# An antibody against a MoaF-like domain, mutation by mutation

The surface this antibody covers is a patch of strands and neighbouring loops on a MoaF-like domain-containing protein from Hyphomicrobiales. Binding was never measured; every structure and effect described here comes from a structure prediction model.

Target sequence: MTKHCLPVGLEIDVSYPNFHVSLSLLSASLLQFEIKEGPFARTEIVVIEVLPLGNGVFIMSWREKDGATVTNVQDYDRGLVYSFATLPMDSSCE

Starting antibody Fv: VH: EVQLVESGGGLVQPGGSLRLSCAASGFSLDVRSIHWVRQAPGKGLEWVASIFATFGLTSYADSVKGRFTISADTSKNTAYLQMNSLRAEDTAVYYCARNRKFRFRPGRSDISLDYWGQGTLVTVSS VL: DIQMTQSPSSLSASVGDRVTITCRASQSTSSYVAWYQQKPGKAPKLLIYSDTTLQSGVPSRFSGSRSGTDFTLTISSLQPEDFATYYCQQSNSYSPSLTFGQGTKVEIK

This is the structural model for those sequences.
Amino acid sequence: MTKHCLPVGLEIDVSYPNFHVSLSLLSASLLQFEIKEGPFARTEIVVIEVLPLGNGVFIMSWREKDGATVTNVQDYDRGLVYSFATLPMDSSCE
Amino acid sequence: EVQLVESGGGLVQPGGSLRLSCAASGFSLDVRSIHWVRQAPGKGLEWVASIFATFGLTSYADSVKGRFTISADTSKNTAYLQMNSLRAEDTAVYYCARNRKFRFRPGRSDISLDYWGQGTLVTVSS
Amino acid sequence: DIQMTQSPSSLSASVGDRVTITCRASQSTSSYVAWYQQKPGKAPKLLIYSDTTLQSGVPSRFSGSRSGTDFTLTISSLQPEDFATYYCQQSNSYSPSLTFGQGTKVEIK
């Protein structure tokens, strides 16, 4: 059942209204993200958990070095995402 | 260098079959989807089908559903379009094209085709 | 299903002219538009994606914009190599399908 795993080497961009993030899947459990500009600009490697939902839809979640948590629902069938993040000072409504 | 090369076009009678190939180089079908787009003589572009092989995702235009089957062999980095029960209105140049690197947006699709092959002509005529 | 209607179907223009091509979606849409150029006997070439973003290697005289369900491709100063047919294309946020406009042929006056 190879369809339940994201391919290593996958690169995607996620475009939010106020900033852009580049994601690179380095291994089954390691993701590099890069934010090039703005107050959150940085590159970080995070340990991810991935839950396949079927039909090319995946939940991906991780914790960042500053304590933030991110959960993405990635839909490769329709080419869209839903993202949720929390920070030590919560900004989940964004 | 990214390249896509279509082959397998030709002359076929109505009701016949052809299989088109789209050989990709310079990138892997593991991380990109392939689209077939056709253009009837003197007409515009019409999307036909797509495949994202790694996820087993396929989609078809209503005009070809049940007659055409898209597939891929990732070990050969090649996509295929099996065309059955061909009709005169299927006469067209068939292009394969690559999905641009995914740019995911919250709740909005953003798909475009950044590299195209040169096309292969399919003529369905008695 | 989303339908894309381009206008005009064809136009005649001179080198140096400002050219505007409009594509209208049949419904308010949650997805982005791409623009392609096609010269006779050649495959289409991506010009603009994500409504307004120029593809690498495309001259800056090309630009795209969006207002509601109206999408516009503008060529600020038409060059001899710009005589071609132009297509808009939208993806469907509800199913993995693509829709092209019927095309706009730009001819020399």
């Amino acid at each position: 059942m190879t369809k339940h795993c994201l391919p290593v080497g996958l690169e995607i961009d996620v475009s939010y209204p106020n900033f852009h993030v580049s994601l690179s899947l380095l291994s089954a459990s390691l993701l590099q993200f890069e934010i090039k500009e703005g107050p959150f600009a940085r590159t970080e490697i995070v340990v991810i958990e991935v839950l396949p939902l079927g039909n090319g839809v995946f939940i991906m979640s991780w914790r960042e070095k500053d304590g933030a948590t991110v959960t993405n629902v990635q839909d490769y069938d329709r080419g869209l995402v839903y993202s949720f993040a929390t920070l030590p000072m919560d900004s989940s409504c964004e | 260098e990214v390249q896509l090369v279509e082959s397998g076009g030709g002359l076929v009678q109505p009701g016949g079959s052809l299989r088109l190939s789209c050989a990709a180089s310079g990138f892997s079908l593991d991380v990109r989807s392939i689209h077939w787009v056709r253009q009837a003589p003197g007409k515009g572009l019409e999307w036909v089908a797509s495949i994202f092989a790694t996820f087993g995702l396929t989609s078809y235009a209503d005009s070809v559903k049940g007659r055409f089957t898209i597939s891929a062999d990732t070990s050969k980095n090649t996509a295929y379009l099996q065309m059955n029960s061909l009709r005169a209105e299927d006469t067209a140049v068939y292009y394969c094209a690559r999905n641009r690197k995914f740019r995911f947006r919250p709740g909005r699709s953003d798909i475009s085709l950044d590299y195209w092959g040169q096309g292969t002509l399919v003529t369905v005529s008695s | 299903d989303i339908q894309m209607t381009q206008s005009p179907s064809s136009l005649s223009a001179s080198v140096g002219d400002r050219v505007t091509i409009t594509c209208r979606a049949s419904q308010s849409t949650s997805s982005y538009v791409a623009w392609y150029q096609q010269k006779p006997g050649k495959a289409p070439k991506l010009l603009i994606y994500s409504d307004t973003t120029l593809q690498s290697g495309v001259p800056s005289r090309f630009s795209g914009s969006r207002s509601g369900t109206d999408f516009t491709l503008t060529i600020s100063s038409l060059q001899p190599e710009d005589f071609a047919t132009y297509y808009c294309q939208q993806s469907n946020s509800y199913s993995p399908s693509l829709t092209f406009g019927q095309g706009t042929k730009v001819e020399i006056k």

H: and L: mark the antibody's heavy and light chains, each numbered sequentially, and residues without a prefix belong to the target. At the outset, CDR-H3 pairs its backbone with the strands at Asp13, Ser15 and Val81. CDR-H1 rests on Pro7 and Leu10, while CDR-H2 covers Leu6, Phe58 and Tyr76. Each trial is compared with the best design so far, the incumbent.

## Trial 1

H:Phe104Leu is predicted to impair binding. The phenylalanine, in CDR-H3, lies among Ile12, Gln74, Tyr76 and Gly79 through Val81. With leucine, the model finds no reliable pose. Perhaps this version of the loop needs the larger ring to settle. The starting design stays.

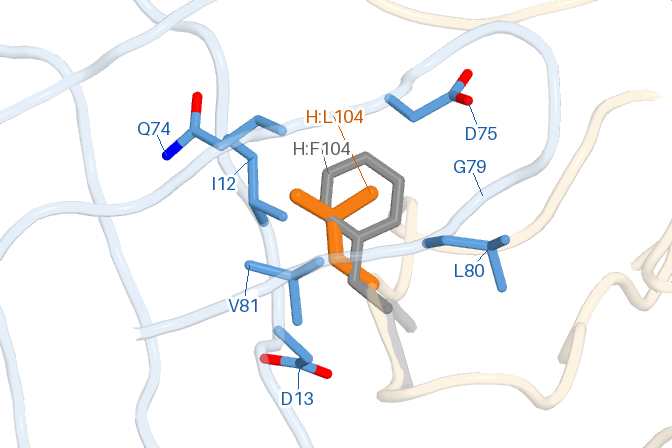
H:Phe104Leu near Ile12, Gln74 and Val81, with the old side chain gray, the new one orange and target residues blue. Throughout, dashed lines are the polar contacts of just the one model drawn; some don't hold up in repeat predictions, and the text doesn't count them.

## Trial 2

With H:Phe55Leu, predicted affinity is higher. This CDR-H2 residue gives up Gly56 but keeps Leu6, Phe58 and Tyr76. Nearby, H:Thr54 gains a backbone hydrogen bond to His4, and H:Leu57 picks up Tyr76 as H:Phe52 loses it. H:Arg105 loses its backbone bond to Val81. A smaller hydrophobic group may let CDR-H2 sit more comfortably. This becomes the incumbent.

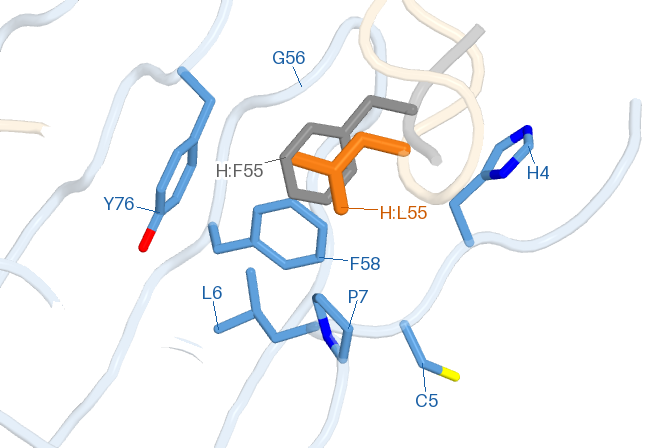
H:Phe55Leu beside Leu6, Phe58 and Tyr76.

## Trial 3

H:Asp30Ile/H:Arg105Thr leaves the modelled interaction essentially unchanged. In CDR-H1, isoleucine packs against Pro7, which aspartate only grazed. In CDR-H3, threonine meets Ser15 as arginine did, suggesting that this contact needs no long, charged side chain. Neither mutation is kept.

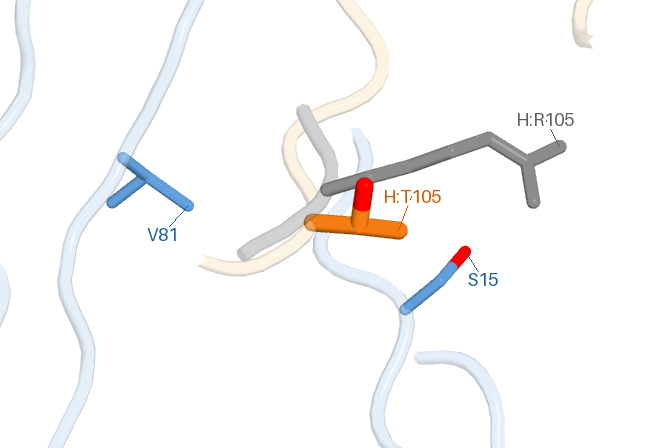
H:Arg105Thr with Ser15 and Val81.

## Trial 4

H:Val31Thr/H:Arg105Thr/H:Ser109Asn is superior by the score. H:Thr31, similar in shape to valine, holds Pro7 and Leu10 and adds Gly9. H:Thr105 stays on Ser15. H:Asn109 gives up serine's hydrogen bond to the Arg78 backbone, while L:Tyr94 gains Arg78 and Leu80. Contacts are lost elsewhere too, and no single mutation can take the credit. All three go forward.

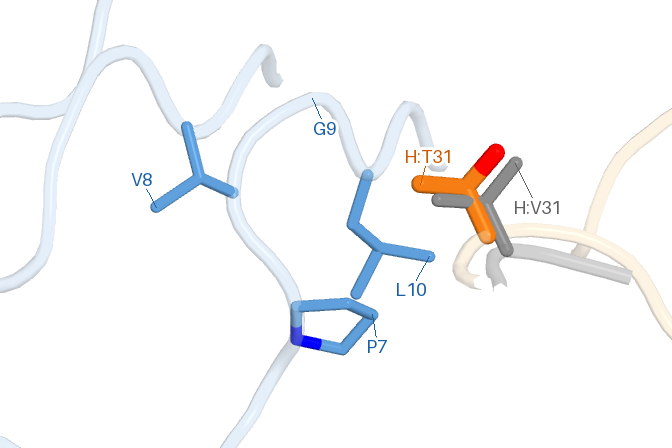
H:Val31Thr against Pro7, Gly9 and Leu10.

## Trial 5

H:Leu57Asp makes the modelled interaction much weaker. The CDR-H2 leucine lies on Gly56, Tyr76 and Asp77, whereas the variant has no dependable pose. Aspartate probably both removes hydrophobic cover from Tyr76 and brings a negative charge up to Asp77. Leucine stays.

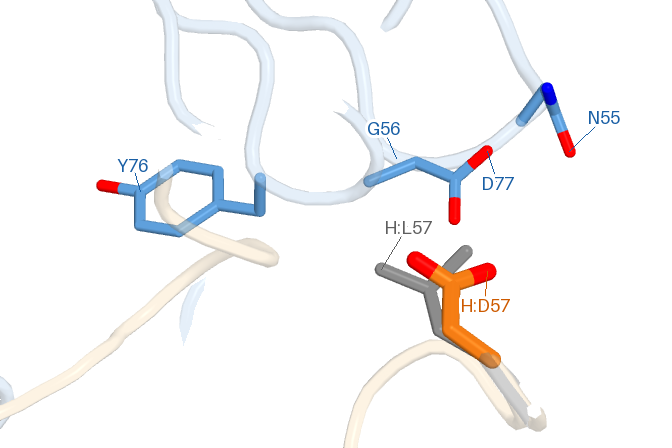
H:Leu57Asp laid onto the earlier design's pose, near Gly56, Tyr76 and Asp77.

## Trial 6

For H:Arg100Gly/H:Phe104Leu, predicted affinity is about the same. Glycine forfeits the CDR-H3 arginine's salt bridge to Asp13. Leucine now finds a pose, releasing Val14 and Leu80 but keeping the other contacts, and H:Thr105 gains a backbone bond to Gly79. Gains and losses may be cancelling. The incumbent stands.

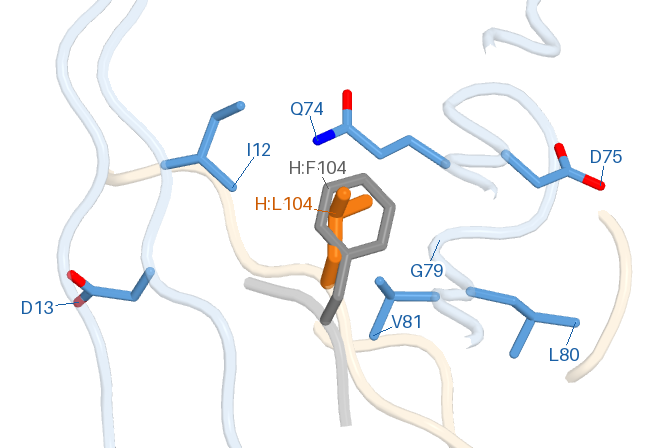
H:Phe104Leu among Ile12, Gln74, Gly79 and Val81.

## Trial 7

H:Asp30Thr/H:Leu55Phe/H:Lys101Asp is predicted to impair binding severely. No trustworthy pose emerges, so only the old contacts can guide us. H:Lys101 forms a salt bridge with Asp13 and packs against Glu11, where an aspartate would likely be repelled. Yet the trial also reverses the favorable change at H:55 and alters the residue grazing Pro7, so blame is uncertain. All three are dropped.

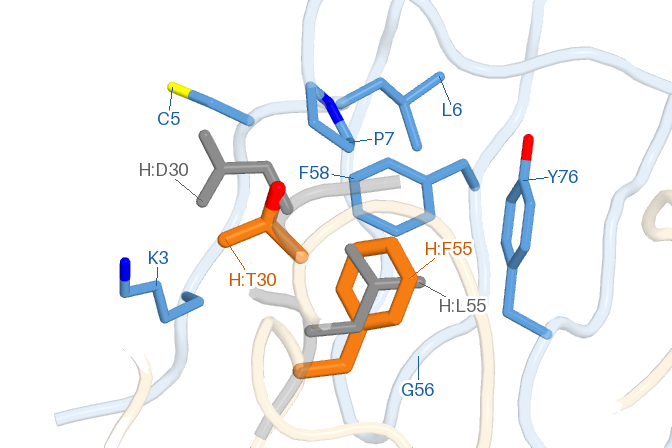
H:Leu55Phe and H:Asp30Thr near Leu6, Pro7, Phe58 and Tyr76.

## Trial 8

H:Asp30Ile, now alone, is level with the incumbent by the score. A glancing contact with Pro7 again becomes proper packing, but extra hydrophobic contact here seems to buy little. Aspartate remains.

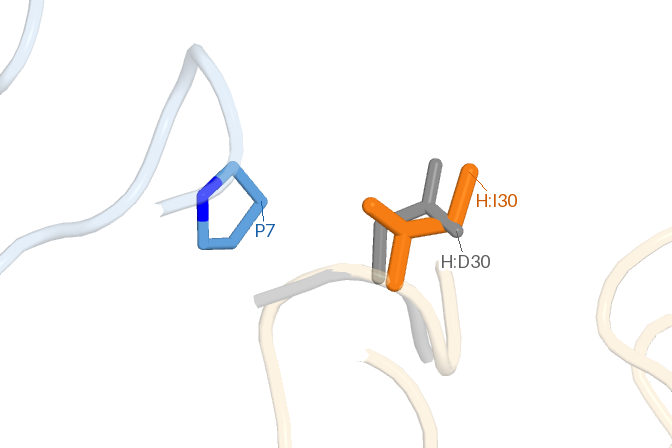
H:Asp30Ile next to Pro7.

## Trial 9

Predicted affinity is far lower for H:Thr54Tyr/H:Phe104Pro/L:Tyr94Trp, and the model cannot place the antibody with confidence. Larger rings replace the residues touching Pro7 (H:54) and Arg78 and Leu80 (L:94), and may crowd them. H:104 makes backbone hydrogen bonds with Asp13 and Ser15, and proline, lacking an amide hydrogen, could break that pairing. These causes cannot be separated, and nothing is kept.

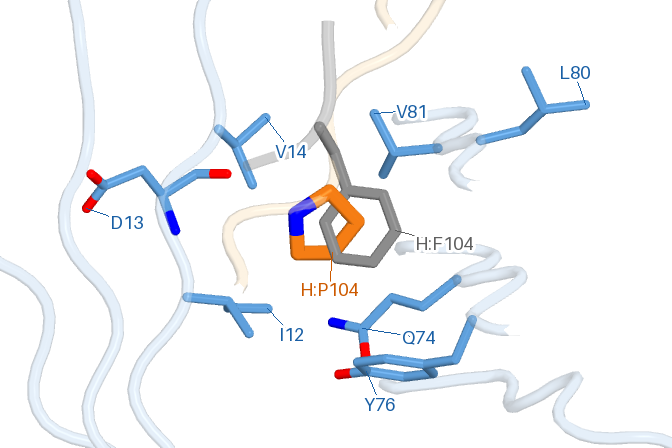
H:Phe104Pro laid onto the earlier design's pose, near Ile12, Asp13 and Val81.

## Trial 10

With H:Asn99Gln/H:Phe104Leu, the modelled interaction gets much stronger. Leucine again releases Val14 and Leu80 while holding Ile12, Gln74, Tyr76, Gly79 and Val81. H:Thr105 gains the backbone bond to Gly79, and H:Arg103 packs against Ser15. Neither asparagine nor glutamine at H:99 steadily touches the target, so the contacts do not explain the size of the gain.

The same leucine has now been unfavorable, part of a neutral pair and part of a favorable one. Its value appears to depend on the surrounding loop, which glutamine may help to shape. Both mutations join the incumbent.

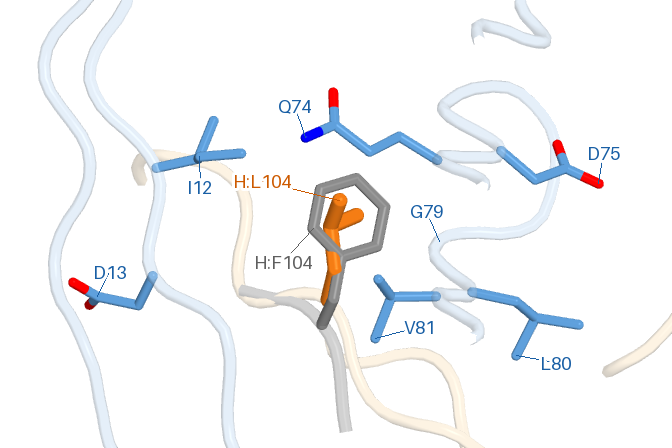
H:Phe104Leu with Ile12, Asp13, Gly79 and Val81.

## Trial 11

H:Leu57Pro/H:Leu104Tyr/H:Asn109Asp is far inferior by the score, and yields no reliable pose. Proline replaces the leucine covering Tyr76 and Asp77, and may distort CDR-H2. Tyrosine brings bulk and a hydroxyl to the largely hydrophobic site by Ile12 and Val81. Aspartate adds charge where asparagine brushed Arg78 through Leu80. Any could contribute, and none is retained.

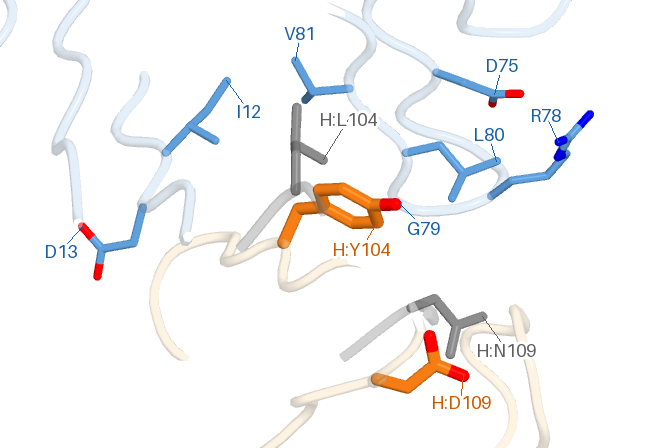
H:Leu104Tyr and H:Asn109Asp near Ile12, Arg78, Leu80 and Val81.

## Trial 12

H:Asp30Glu/H:Leu57Ile/H:Pro106Val is predicted to impair binding. Glutamate, like aspartate, only skims Pro7. Isoleucine keeps Gly56, Tyr76 and Asp77 but loses Asn55. In CDR-H3, valine merely brushes Tyr16, where proline packed against it. Looser fit at these last two sites may outweigh new light-chain contacts with Arg78. The incumbent holds.

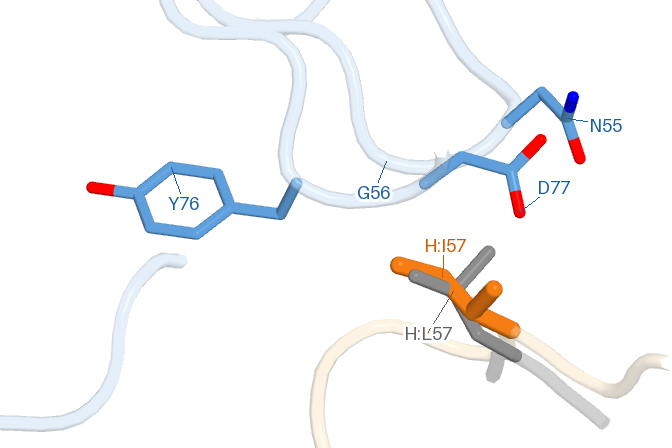
H:Leu57Ile beside Asn55, Gly56, Tyr76 and Asp77.

## Trial 13

Predicted affinity is much lower with H:Lys101Ile/H:Arg103Ile/H:Leu104Phe. H:Ile101 packs against Glu11 and Ile12 but cannot form the salt bridge to Asp13. H:Ile103 loses the packing and hydrogen bond with Ser15. Phenylalanine regains Leu80 and loses Gln74, while H:Thr105 loses its backbone bonds to Gly79 and Val81. Added hydrophobic contact apparently cannot replace this polar network. The set is discarded.

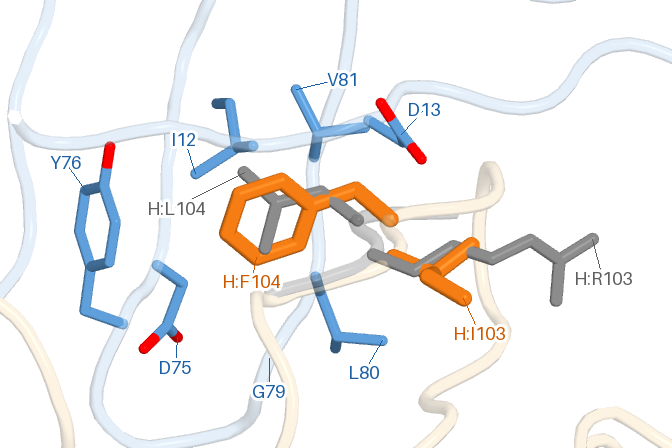
H:Leu104Phe and H:Arg103Ile near Ile12, Asp13, Tyr76 and Val81.

## Trial 14

H:Leu57Arg is predicted to impair binding greatly. Arginine forms a salt bridge with Asp77 but loses Tyr76, and in CDR-H3, H:Lys101 loses Glu11 and H:Phe102 loses Ile12. Since both charges have now fared badly here, covering Tyr76 probably matters more than pairing with Asp77. Leucine is retained.

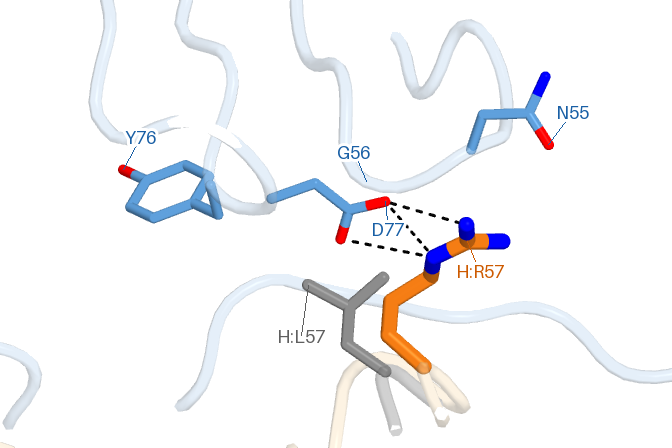
H:Leu57Arg with Asn55, Tyr76 and Asp77.

## Trial 15

The modelled interaction gets far weaker with H:Arg103Gln. Glutamine still touches Asp13 and hydrogen-bonds to Ser15, but it no longer packs against Ser15, and H:Phe102 loses Ile12. These are modest changes for so large an effect. Arginine's length, or its positive charge near Asp13, may matter, although it makes no salt bridge in the model. Arginine stays.

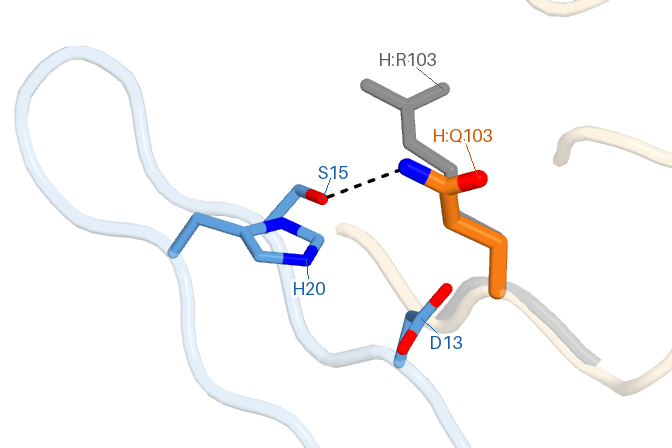
H:Arg103Gln near Asp13 and Ser15.

## What the predictions favor

The best design comes from trial 10 and carries H:Val31Thr/H:Phe55Leu/H:Asn99Gln/H:Phe104Leu/H:Arg105Thr/H:Ser109Asn. Its predicted affinity is far higher than at the start, and the model is confident in its interface.

Final sequence: VH: EVQLVESGGGLVQPGGSLRLSCAASGFSLDTRSIHWVRQAPGKGLEWVASIFATLGLTSYADSVKGRFTISADTSKNTAYLQMNSLRAEDTAVYYCARQRKFRLTPGRNDISLDYWGQGTLVTVSS VL: DIQMTQSPSSLSASVGDRVTITCRASQSTSSYVAWYQQKPGKAPKLLIYSDTTLQSGVPSRFSGSRSGTDFTLTISSLQPEDFATYYCQQSNSYSPSLTFGQGTKVEIK

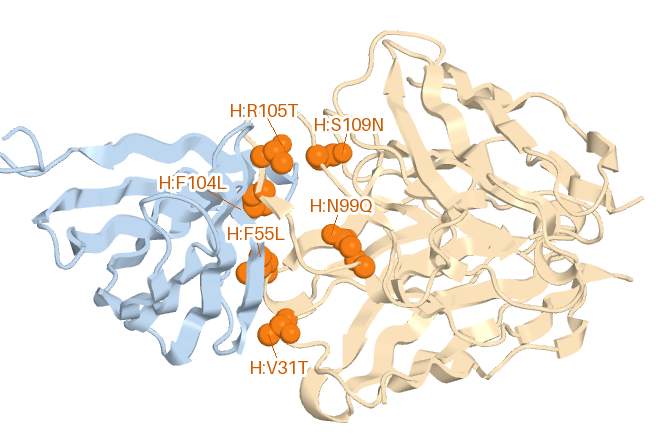
The final complex, with the target pale blue, the antibody pale orange and side chains that differ from the start as orange spheres.

The predictions favor a CDR-H3 that pairs its backbone with Asp13 and Ser15 through H:102 and H:104, and with Gly79 and Val81 through H:105. They favor arginine at H:103 and, on less direct evidence, lysine at H:101 beside the acidic Glu11 and Asp13. H:Phe102 and a hydrophobic H:104 cover Ile12 and Tyr76, with leucine at H:104 scoring best in the company of H:Gln99.

In CDR-H2, the model prefers leucine at H:55, against Leu6, Phe58 and Tyr76, and at H:57, over Tyr76. Compact H:Thr31 and H:Thr54 cover Pro7, and H:Pro106 meets Tyr16, though none was tested alone. Extra packing at H:30 brings no predicted gain.

The clearest things to avoid are either charge at H:57 and glutamine in place of H:Arg103. Acidic or hydrophobic residues at H:101, and proline or tyrosine at H:104, are also suspect, though they were tried only in combinations.